Editing a minibinder against a DtxR-type helix-turn-helix domain

A phenylalanine sits on one of this target's helices, with an alanine a turn before it and a lysine a turn after, placing an aromatic ring between a small side chain and a positive charge. The target is an HTH DtxR-type domain-containing protein from unclassified Candidatus Riflebacteria, possibly one domain of a longer chain. The structures and effects described here were predicted rather than measured, and real binding may differ.

Target sequence: MTFRPKNAKVLLIELYSSNKTFKGAIMIKQLSTTAEDYLVTIYNLEKSKKVARSKDIVEMQQVAKSTVTAALKFLSGKKLINYEPYAPITLTDEGMKRAKQLCLRKTAIRDFLTNIMLLSPEQADTTADSMEHCMEPAVLRRFVCFMTFFKDKWRSQSGPINEFKEFISSEQHARDCGECLDRYARTLGL

Starting binder, 89 residues: MDEEEAEEIMMKFMEKFTDPGDDPEDLREAVEFFKENQLVELHGEAHKKAKEEGMSDEEIEDVMMEVLLVMYHMYSEWRKENREEEEEE

Structure prediction before any mutation:
């Protein structure tokens, strides 16, 4: 079983290093997350009171202009953005819908990690990006559904959350998750 | 697939996604980077495999452009490192 990489560089390295991986070429979901990052960048630029322009994207992504051009023409060909050279970039209705969904997914995962799993915001930010990149869309949807269900049930019943806070704050837990893993493995007969 | 065949495939996709205003030197530098790092072959292998899996032409285009976009990002990282080294001299 192969972990899906977080970024373009890691994905290419995995594709290159695996002799049997035309699953690697078909791991399109990871490659599509690169294009999705540009879509979200455009969305955020439109939202932040300025018009999205190629130069702004070059600055935010810190990549060569030719790289940005390739991404913009790809998104335009998918009818997610309106792109003309030297003109402002705007989202289509479908592009806006897609960008909002991507942003909401990251926000939901981040919220679960901080407010239910009680991780620090910094840990949650790093982890949320990785989780979104490595999940198939159907798997991610089910995970969001579970997080929503769990949030509604657990947070409105504050006792279990407080008990979890005390559990992870115990002296034994402060050293590592090792004992929790052993206990869990025993429930599986391992 | 030989290297010339893979390069022809890559160049066709690159042309689709290049603006007239793009700097020709940047594009040539990117192609040289792709050749020196065996990325032309990787792109060609992905194309061959996508066809073997029976993907539609639209699906193949999506795969090939996504791979190419990743290659461009690797070029951008390499370019950034090389230009920083030139400034330090």
């Amino acid at each position: 079983m192969t972990f899906r990489p977080k970024n373009a560089k890691v994905l290419l390295i995995e594709l290159y290093s695996s002799n049997k991986t035309f699953k690697g070429a078909i791991m399109i979901k990871q490659l599509s997350t690169t294009a999705e990052d540009y879509l979200v960048t455009i969305y955020n630029l439109e939202k932040s009171k300025k018009v999205a322009r190629s130069k702004d994207i070059v600055e935010m992504q810190q990549v060569a202009k030719s790289t940005v051009t390739a991404a913009l023409k790809f998104l335009s060909g998918k009818k997610l953005i309106n792109y003309e050279p030297y003109a402002p970039i705007t989202l289509t209705d479908e592009g806006m819908k897609r960008a909002k969904q991507l942003c909401l997914r990251k926000t939901a995962i981040r919220d679960f990690l901080t407010n239910i799993m009680l991780l620090s915001p910094e840990q949650a930010d790093t982890t949320a990006d990785s989780m979104e990149h490595c999940m198939e869309p159907a798997v991610l949807r089910r995970f969001v559904c579970f997080m929503t269900f769990f949030k509604d049930k657990w947070r409105s019943q504050s006792g279990p959350i407080n008990e979890f806070k005390e559990f992870i704050s115990s002296e034994q837990h402060a050293r590592d998750c090792g004992e929790c893993l052993d206990r869990y493995a025993r429930t599986l007969g391992l | 697939m030989d290297e010339e065949e893979a390069e022809e495939i890559m160049m066709k996709f690159m042309e689709k996604f290049t603006d007239p205003g793009d700097d020709p030197e940047d594009l040539r530098e990117a192609v040289e980077f792709f050749k020196e790092n065996q990325l032309v072959e990787l792109h060609g292998e992905a194309h061959k495999k996508a066809k073997e899996e029976g993907m539609s032409d639209e699906e193949i285009e999506d795969v090939m452009m996504e791979v190419l976009l990743v290659m461009y990002h690797m070029y951008s990282e390499w370019r950034k490192e090389n230009r920083e080294e030139e400034e330090e001299e």

The binder's fourth helix lay against the target's Tyr38, Thr67, Ala70 and Phe74, while the loop after its first helix reached Thr69, Lys73 and Tyr83. A script chose the edits, applying each pair to the reference, the best design so far. Edited residues are always the binder's.

The first design changed Lys16 to Arg and Ala46 to Gln. The lysine had grazed the target's Lys73, and the alanine had no consistent partner. Predicted affinity was far lower. No reliable bound arrangement emerged, so there were no new contacts to explain the loss.

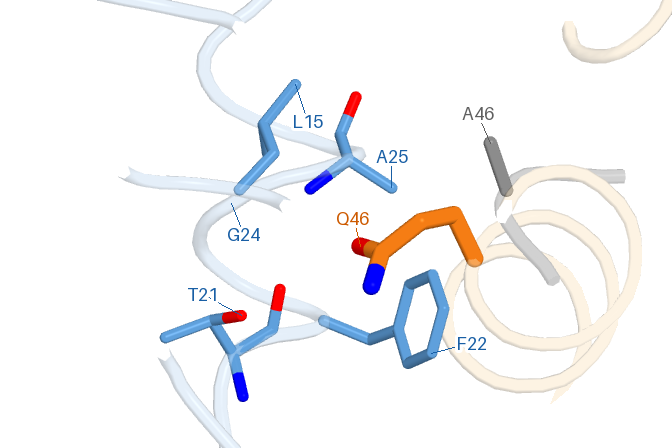
Ala46 to Gln, overlaid on the earlier pose near the target's Leu15 and Phe22, with the old side chain gray, the new one orange and target residues blue. Here and below, any dashes link polar atoms that lie close in one sampled model; the text counts only contacts that most of the models share.

Next came Asp62 to Glu and Val67 to Ile. The aspartate had formed a salt bridge with the target's Lys78, and the valine had only brushed Leu12. Computed binding went up, and this became the reference. Glu62 kept the bridge, while Ile67 packed against the target's Leu12 and Met27. The extra carbon of isoleucine plausibly filled this greasy patch better, though the edits were not tested separately.

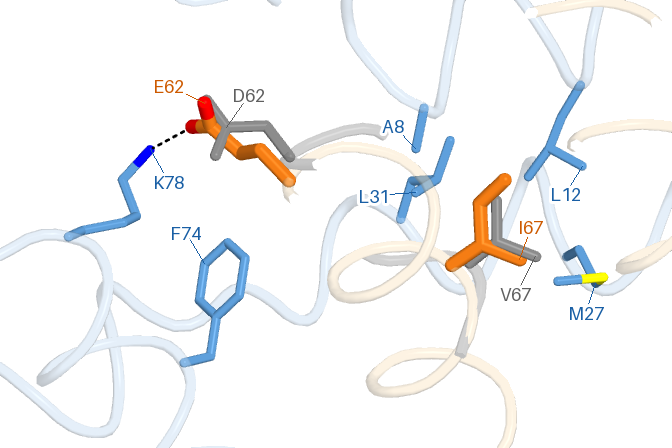
Asp62 to Glu and Val67 to Ile, with the target's Leu12, Met27, Phe74 and Lys78.

Tyr72 to Met was paired with His73 to Gln. The tyrosine had rested on the target's Ser66, Thr67 and Ala70, and the histidine had hydrogen-bonded to Tyr38. The calculation favored the pair, which joined the reference. Met72 still covered the target's Ser66 and Thr67 and kept a backbone hydrogen bond to the latter. Gln73 preserved the bond to Tyr38 and added packing on Thr34. Flexible chains may have settled here more easily than rings.

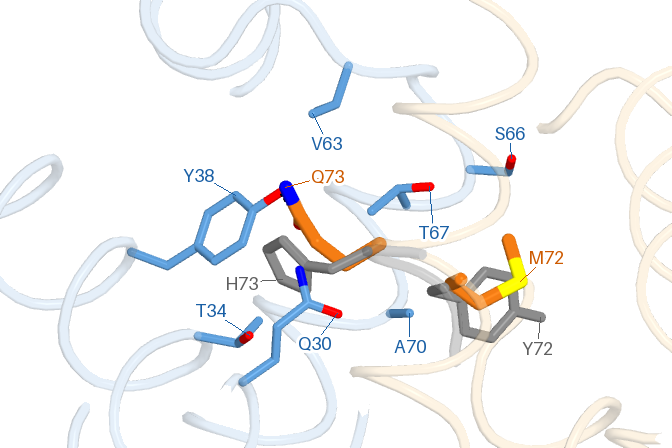
Tyr72 to Met and His73 to Gln, with the target's Thr34, Tyr38, Ser66 and Thr67.

The following design took Gly21 to Met and Met72 to Asn. The glycine had lightly touched the target's Lys65 and Tyr86, and the methionine had lain across Ser66 and Thr67. Predicted affinity was lower. Met21 packed on the target's Lys65, Pro85 and Tyr86, but Asn72 no longer covered Ser66, and the binder's Asp19 lost its salt bridge to Lys73. Asparagine may have been too short, or replacing glycine may have disturbed the loop.

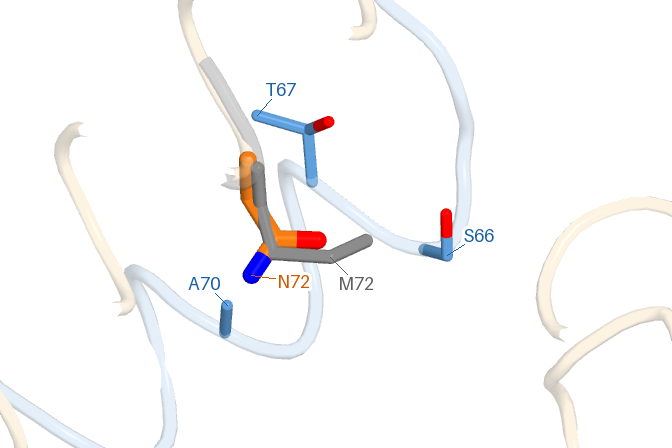
Met72 to Asn, with the target's Ser66, Thr67 and Ala70.

On the third helix, Glu45 went to Gln and Glu53 to Lys. The former had skimmed the target's Leu15 and Tyr16, and the latter had sat near the like-charged Glu14. Computed binding hardly moved, so the reference stayed. Gln45 packed on the target's Leu15, while Lys53 touched Leu11 and formed a salt bridge with Glu14. Perhaps competition from water left that bridge worth little.

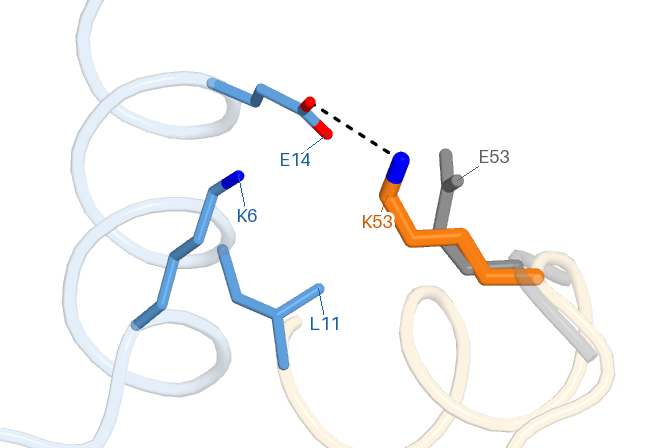
Glu53 to Lys, with the target's Lys6, Leu11 and Glu14.

Leu42 to Glu came with Gln73 to Leu. The leucine had packed on the target's Leu12, Tyr16 and Met27, and the glutamine had held the hydrogen bond to Tyr38. These edits were expected to reduce affinity sharply. Glu42 scarcely reached the target, and Leu73 touched Thr34 and Thr67 but left Tyr38. Both looked like mismatches: a charge facing a hydrophobic patch, and a hydrocarbon where a polar group had been bonded.

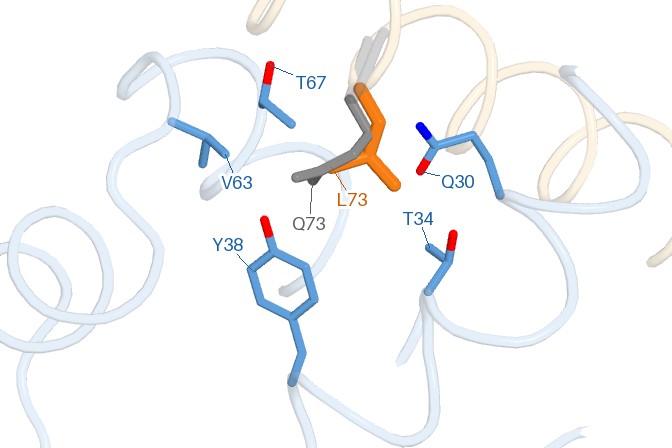
Gln73 to Leu, with the target's Thr34, Tyr38 and Thr67.

Another design changed Met55 to Ala and Val63 to Thr. The methionine had no lasting contact, while the valine had leaned on the target's Asn7 and Ala8. Predicted affinity was about the same, and neither edit was kept. Ala55 met the target's Pro5, and Thr63 stayed on Ala8. Threonine is shaped much like valine, which may explain the tolerance.

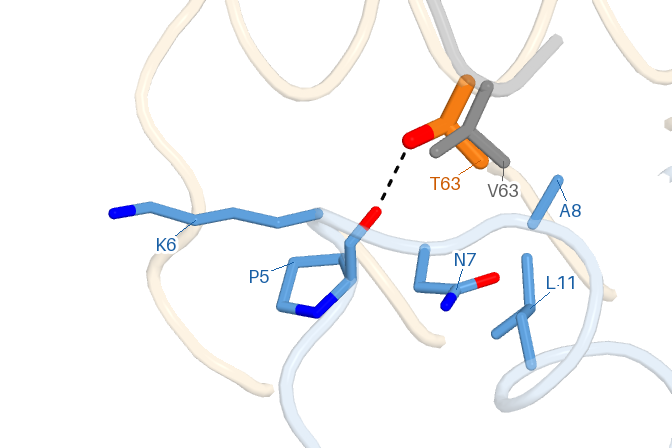
Val63 to Thr, with the target's Pro5, Asn7 and Ala8.

Then Asp19 went to Met and Val63 to Tyr. The aspartate had a salt bridge to the target's Lys73 and a hydrogen bond to Tyr83, and the valine had adjoined Asn7 and Ala8. The calculation strongly disfavored this design. Met19 packed against the same neighbors but made neither polar bond, Tyr63 lay on the target's Leu11, and the binder shifted. Losing the carboxylate and crowding in a large ring could both have contributed.

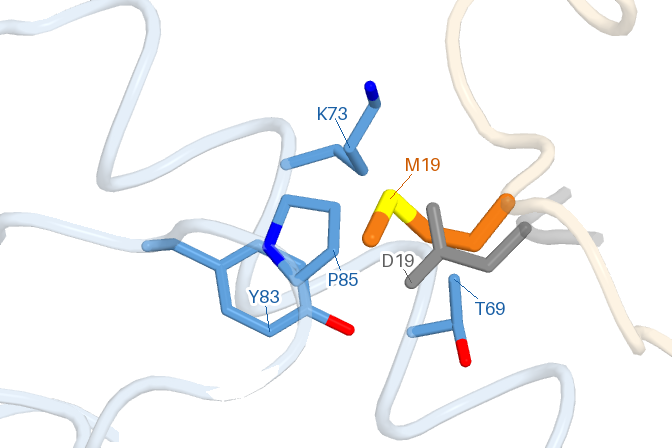
Asp19 to Met, with the target's Thr69, Lys73, Tyr83 and Pro85.

Asp26 to Gly was combined with Met71 to Tyr. The aspartate had just reached the target's Ser66, and the methionine had rested on Met27. Computed binding went down. Tyr71 kept that packing and hydrogen-bonded to the target's Tyr16, but Gly26 made no regular contact, and the binder's Asp19 let go of Thr69 and Tyr83. Glycine may have loosened the second helix and the loop before it.

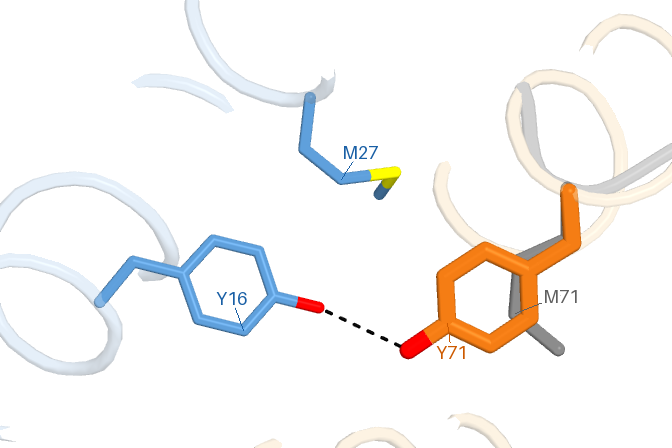
Met71 to Tyr, with the target's Tyr16 and Met27.

The next edits were Asp26 to Asn and Ser76 to Val. The aspartate had been barely in contact with the target's Ser66, while the serine had hydrogen-bonded to Thr67 and the backbone of Ala64. Predicted affinity was much lower, and the binder could not be placed with confidence. Valine lacks the hydroxyl for those bonds, a plausible cause, although both designs that replaced Asp26 also fared poorly.

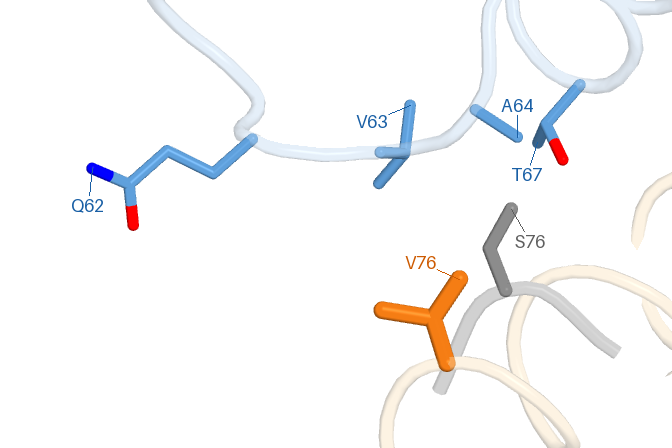
Ser76 to Val, with the target's Val63, Ala64 and Thr67.

Ala46 to Leu accompanied Val63 to Ile. The alanine had by now come just within reach of the target's Leu11, Leu12 and Leu15, and the valine had touched Asn7 and Ala8. The calculation showed no real preference, and the reference stood. Leu46 packed on all three leucines and Ile63 extended to Leu11, but the binder's Ile67 traded Leu12 for Leu31. The added bulk perhaps rearranged the packing without improving it.

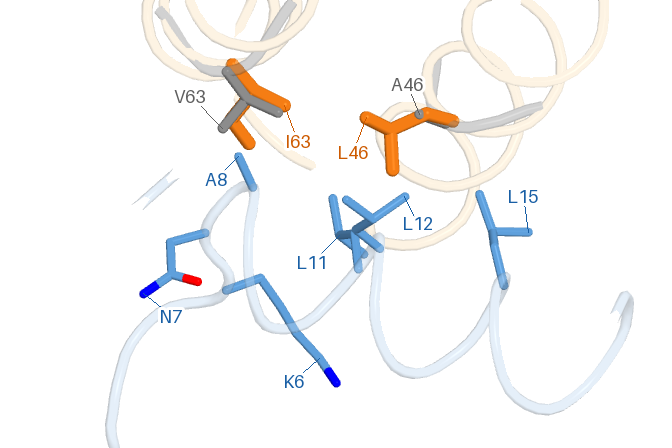
Ala46 to Leu and Val63 to Ile, with the target's Ala8, Leu11, Leu12 and Leu15.

Phe17 to Met was tried with Val63 to Ser. The phenylalanine had covered the target's Ala70, Lys73 and Phe74, and the valine had sat against Asn7 and Ala8. The pair was expected to enhance affinity and became the reference. Met17 touched only Ala70, while Ser63 hydrogen-bonded to the backbone of the target's Ala8. The binder's Ala50, Met55 and Glu62 gained packing on Leu11, Pro5 and Phe74, respectively. Slimmer side chains may have let the surfaces settle together, though neither edit could be credited alone.

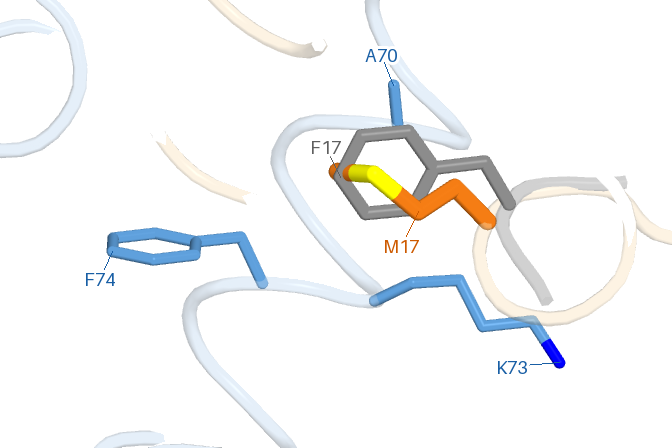
Phe17 to Met, with the target's Ala70, Lys73 and Phe74.

Leu39 then went to Ala and Met74 to Tyr. They had packed on the target's Lys23 and Met27, respectively. The calculation disfavored the change. Both new residues met the target's Phe22, and Tyr74 also touched Ala25, while the binder's Leu42 lost Met27. The new contacts apparently did not repay the lost coverage of that methionine.

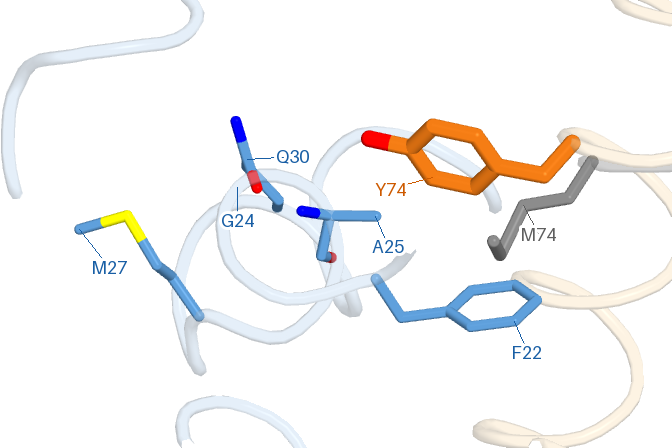
Met74 to Tyr, with the target's Phe22, Ala25 and Met27.

Asp19 to Tyr came with Glu45 to Trp. The aspartate had bonded to the target's Lys73 and Tyr83, and the glutamate had grazed Leu15 and Tyr16. Predicted affinity was lower. Trp45 packed on the target's Leu15, and Tyr19 retained only Thr69 and Pro85. Salt bridges from the binder's Asp22 to Lys65 and Glu59 to Arg4 also vanished. As with methionine at position 19, packing seemed a poor substitute for the carboxylate.

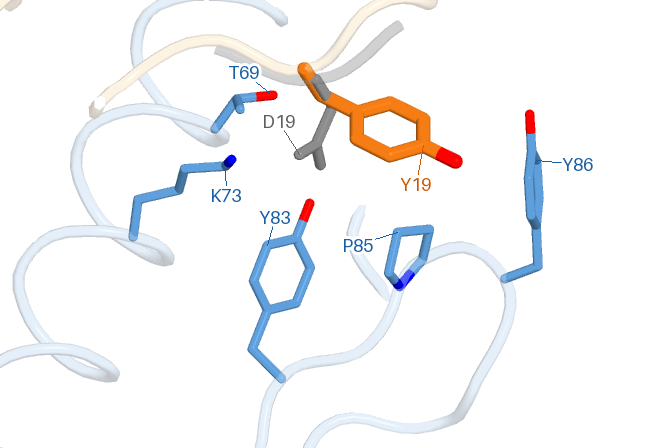
Asp19 to Tyr, with the target's Thr69, Lys73, Tyr83 and Pro85.

Met65 to Glu was paired with Leu69 to Phe. The methionine had brushed the target's Lys73 and Phe74, while the leucine had nestled among Thr34, Ala35, Ala70, Ala71 and Phe74. Computed binding went down steeply. Phe69 reached the target's Tyr38 but lost Ala70, Glu65 barely met Phe74, and the binder's Glu62 lost packing on Phe74 and Lys78. The ring may have been too big for the pocket, and the new charge may have added to the cost.

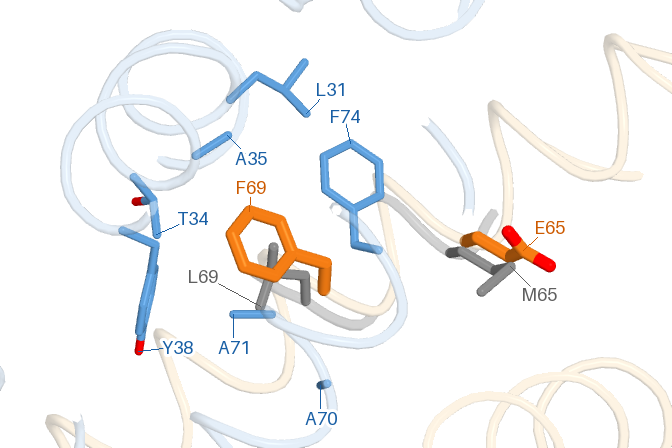
Met65 to Glu and Leu69 to Phe, with the target's Ala35, Tyr38, Ala70 and Phe74.

Met55 to Leu was combined with Leu69 to Ile. The methionine had lain on the target's Pro5, and the leucine had spanned the pocket from Thr34 to Phe74. These edits were expected to reduce affinity. Leu55 left Pro5, and Ile69 kept the target's Ala70, Ala71 and Phe74 but lost Thr34 and Ala35. Isoleucine branches closer to the backbone, which probably kept it from reaching across.

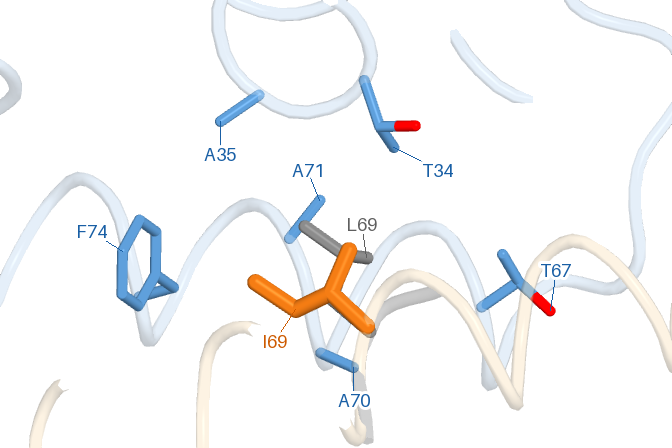
Leu69 to Ile, with the target's Thr34, Ala35, Ala70, Ala71 and Phe74.

The best design overall carried Phe17 to Met, Asp62 to Glu, Val63 to Ser, Val67 to Ile, Tyr72 to Met and His73 to Gln. Its interface was confidently modelled, and its predicted affinity was far higher than the starting binder's.

Final binder: MDEEEAEEIMMKFMEKMTDPGDDPEDLREAVEFFKENQLVELHGEAHKKAKEEGMSDEEIEESMMEILLVMMQMYSEWRKENREEEEEE

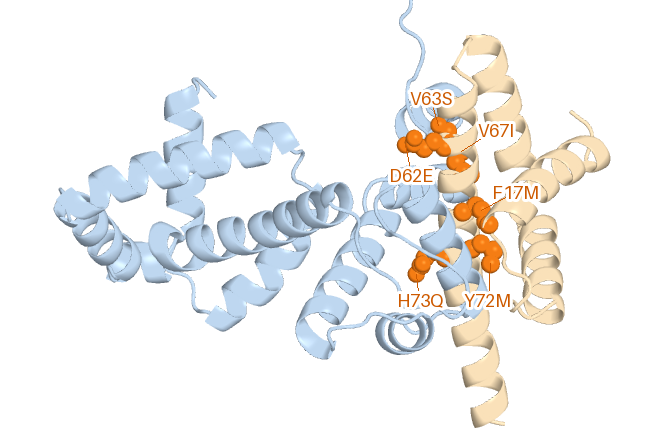
The final complex, with the target pale blue, the binder pale orange and side chains that differ from the start as orange spheres.

Since every edit came with another, the advice for single positions is inferred. The predictions favor a hydrophobic core along the binder's fourth helix, with leucine at 69 in the pocket beside the target's Phe74, isoleucine at 67 against Leu12 and Met27, and methionine at 72 across Ser66 and Thr67. The binder's Leu42, Met71 and Met74 complete the cover over Met27.

Around that core, they favor well-placed polar groups: aspartate at 19 for the target's Lys73 and Tyr83, glutamate at 62 for Lys78, serine at 63 for the Ala8 backbone, glutamine at 73 for Tyr38, and serine at 76 for Ala64 and Thr67. They disfavored designs that made those positions at 19, 73 or 76 greasy, put a charge at 42, reshaped Leu69, replaced Asp26 or introduced rings at 63, 71 or 74. Extra contacts along the third helix brought no predicted gain, so the calculation favors preserving the close fit and its polar bonds over adding bulk.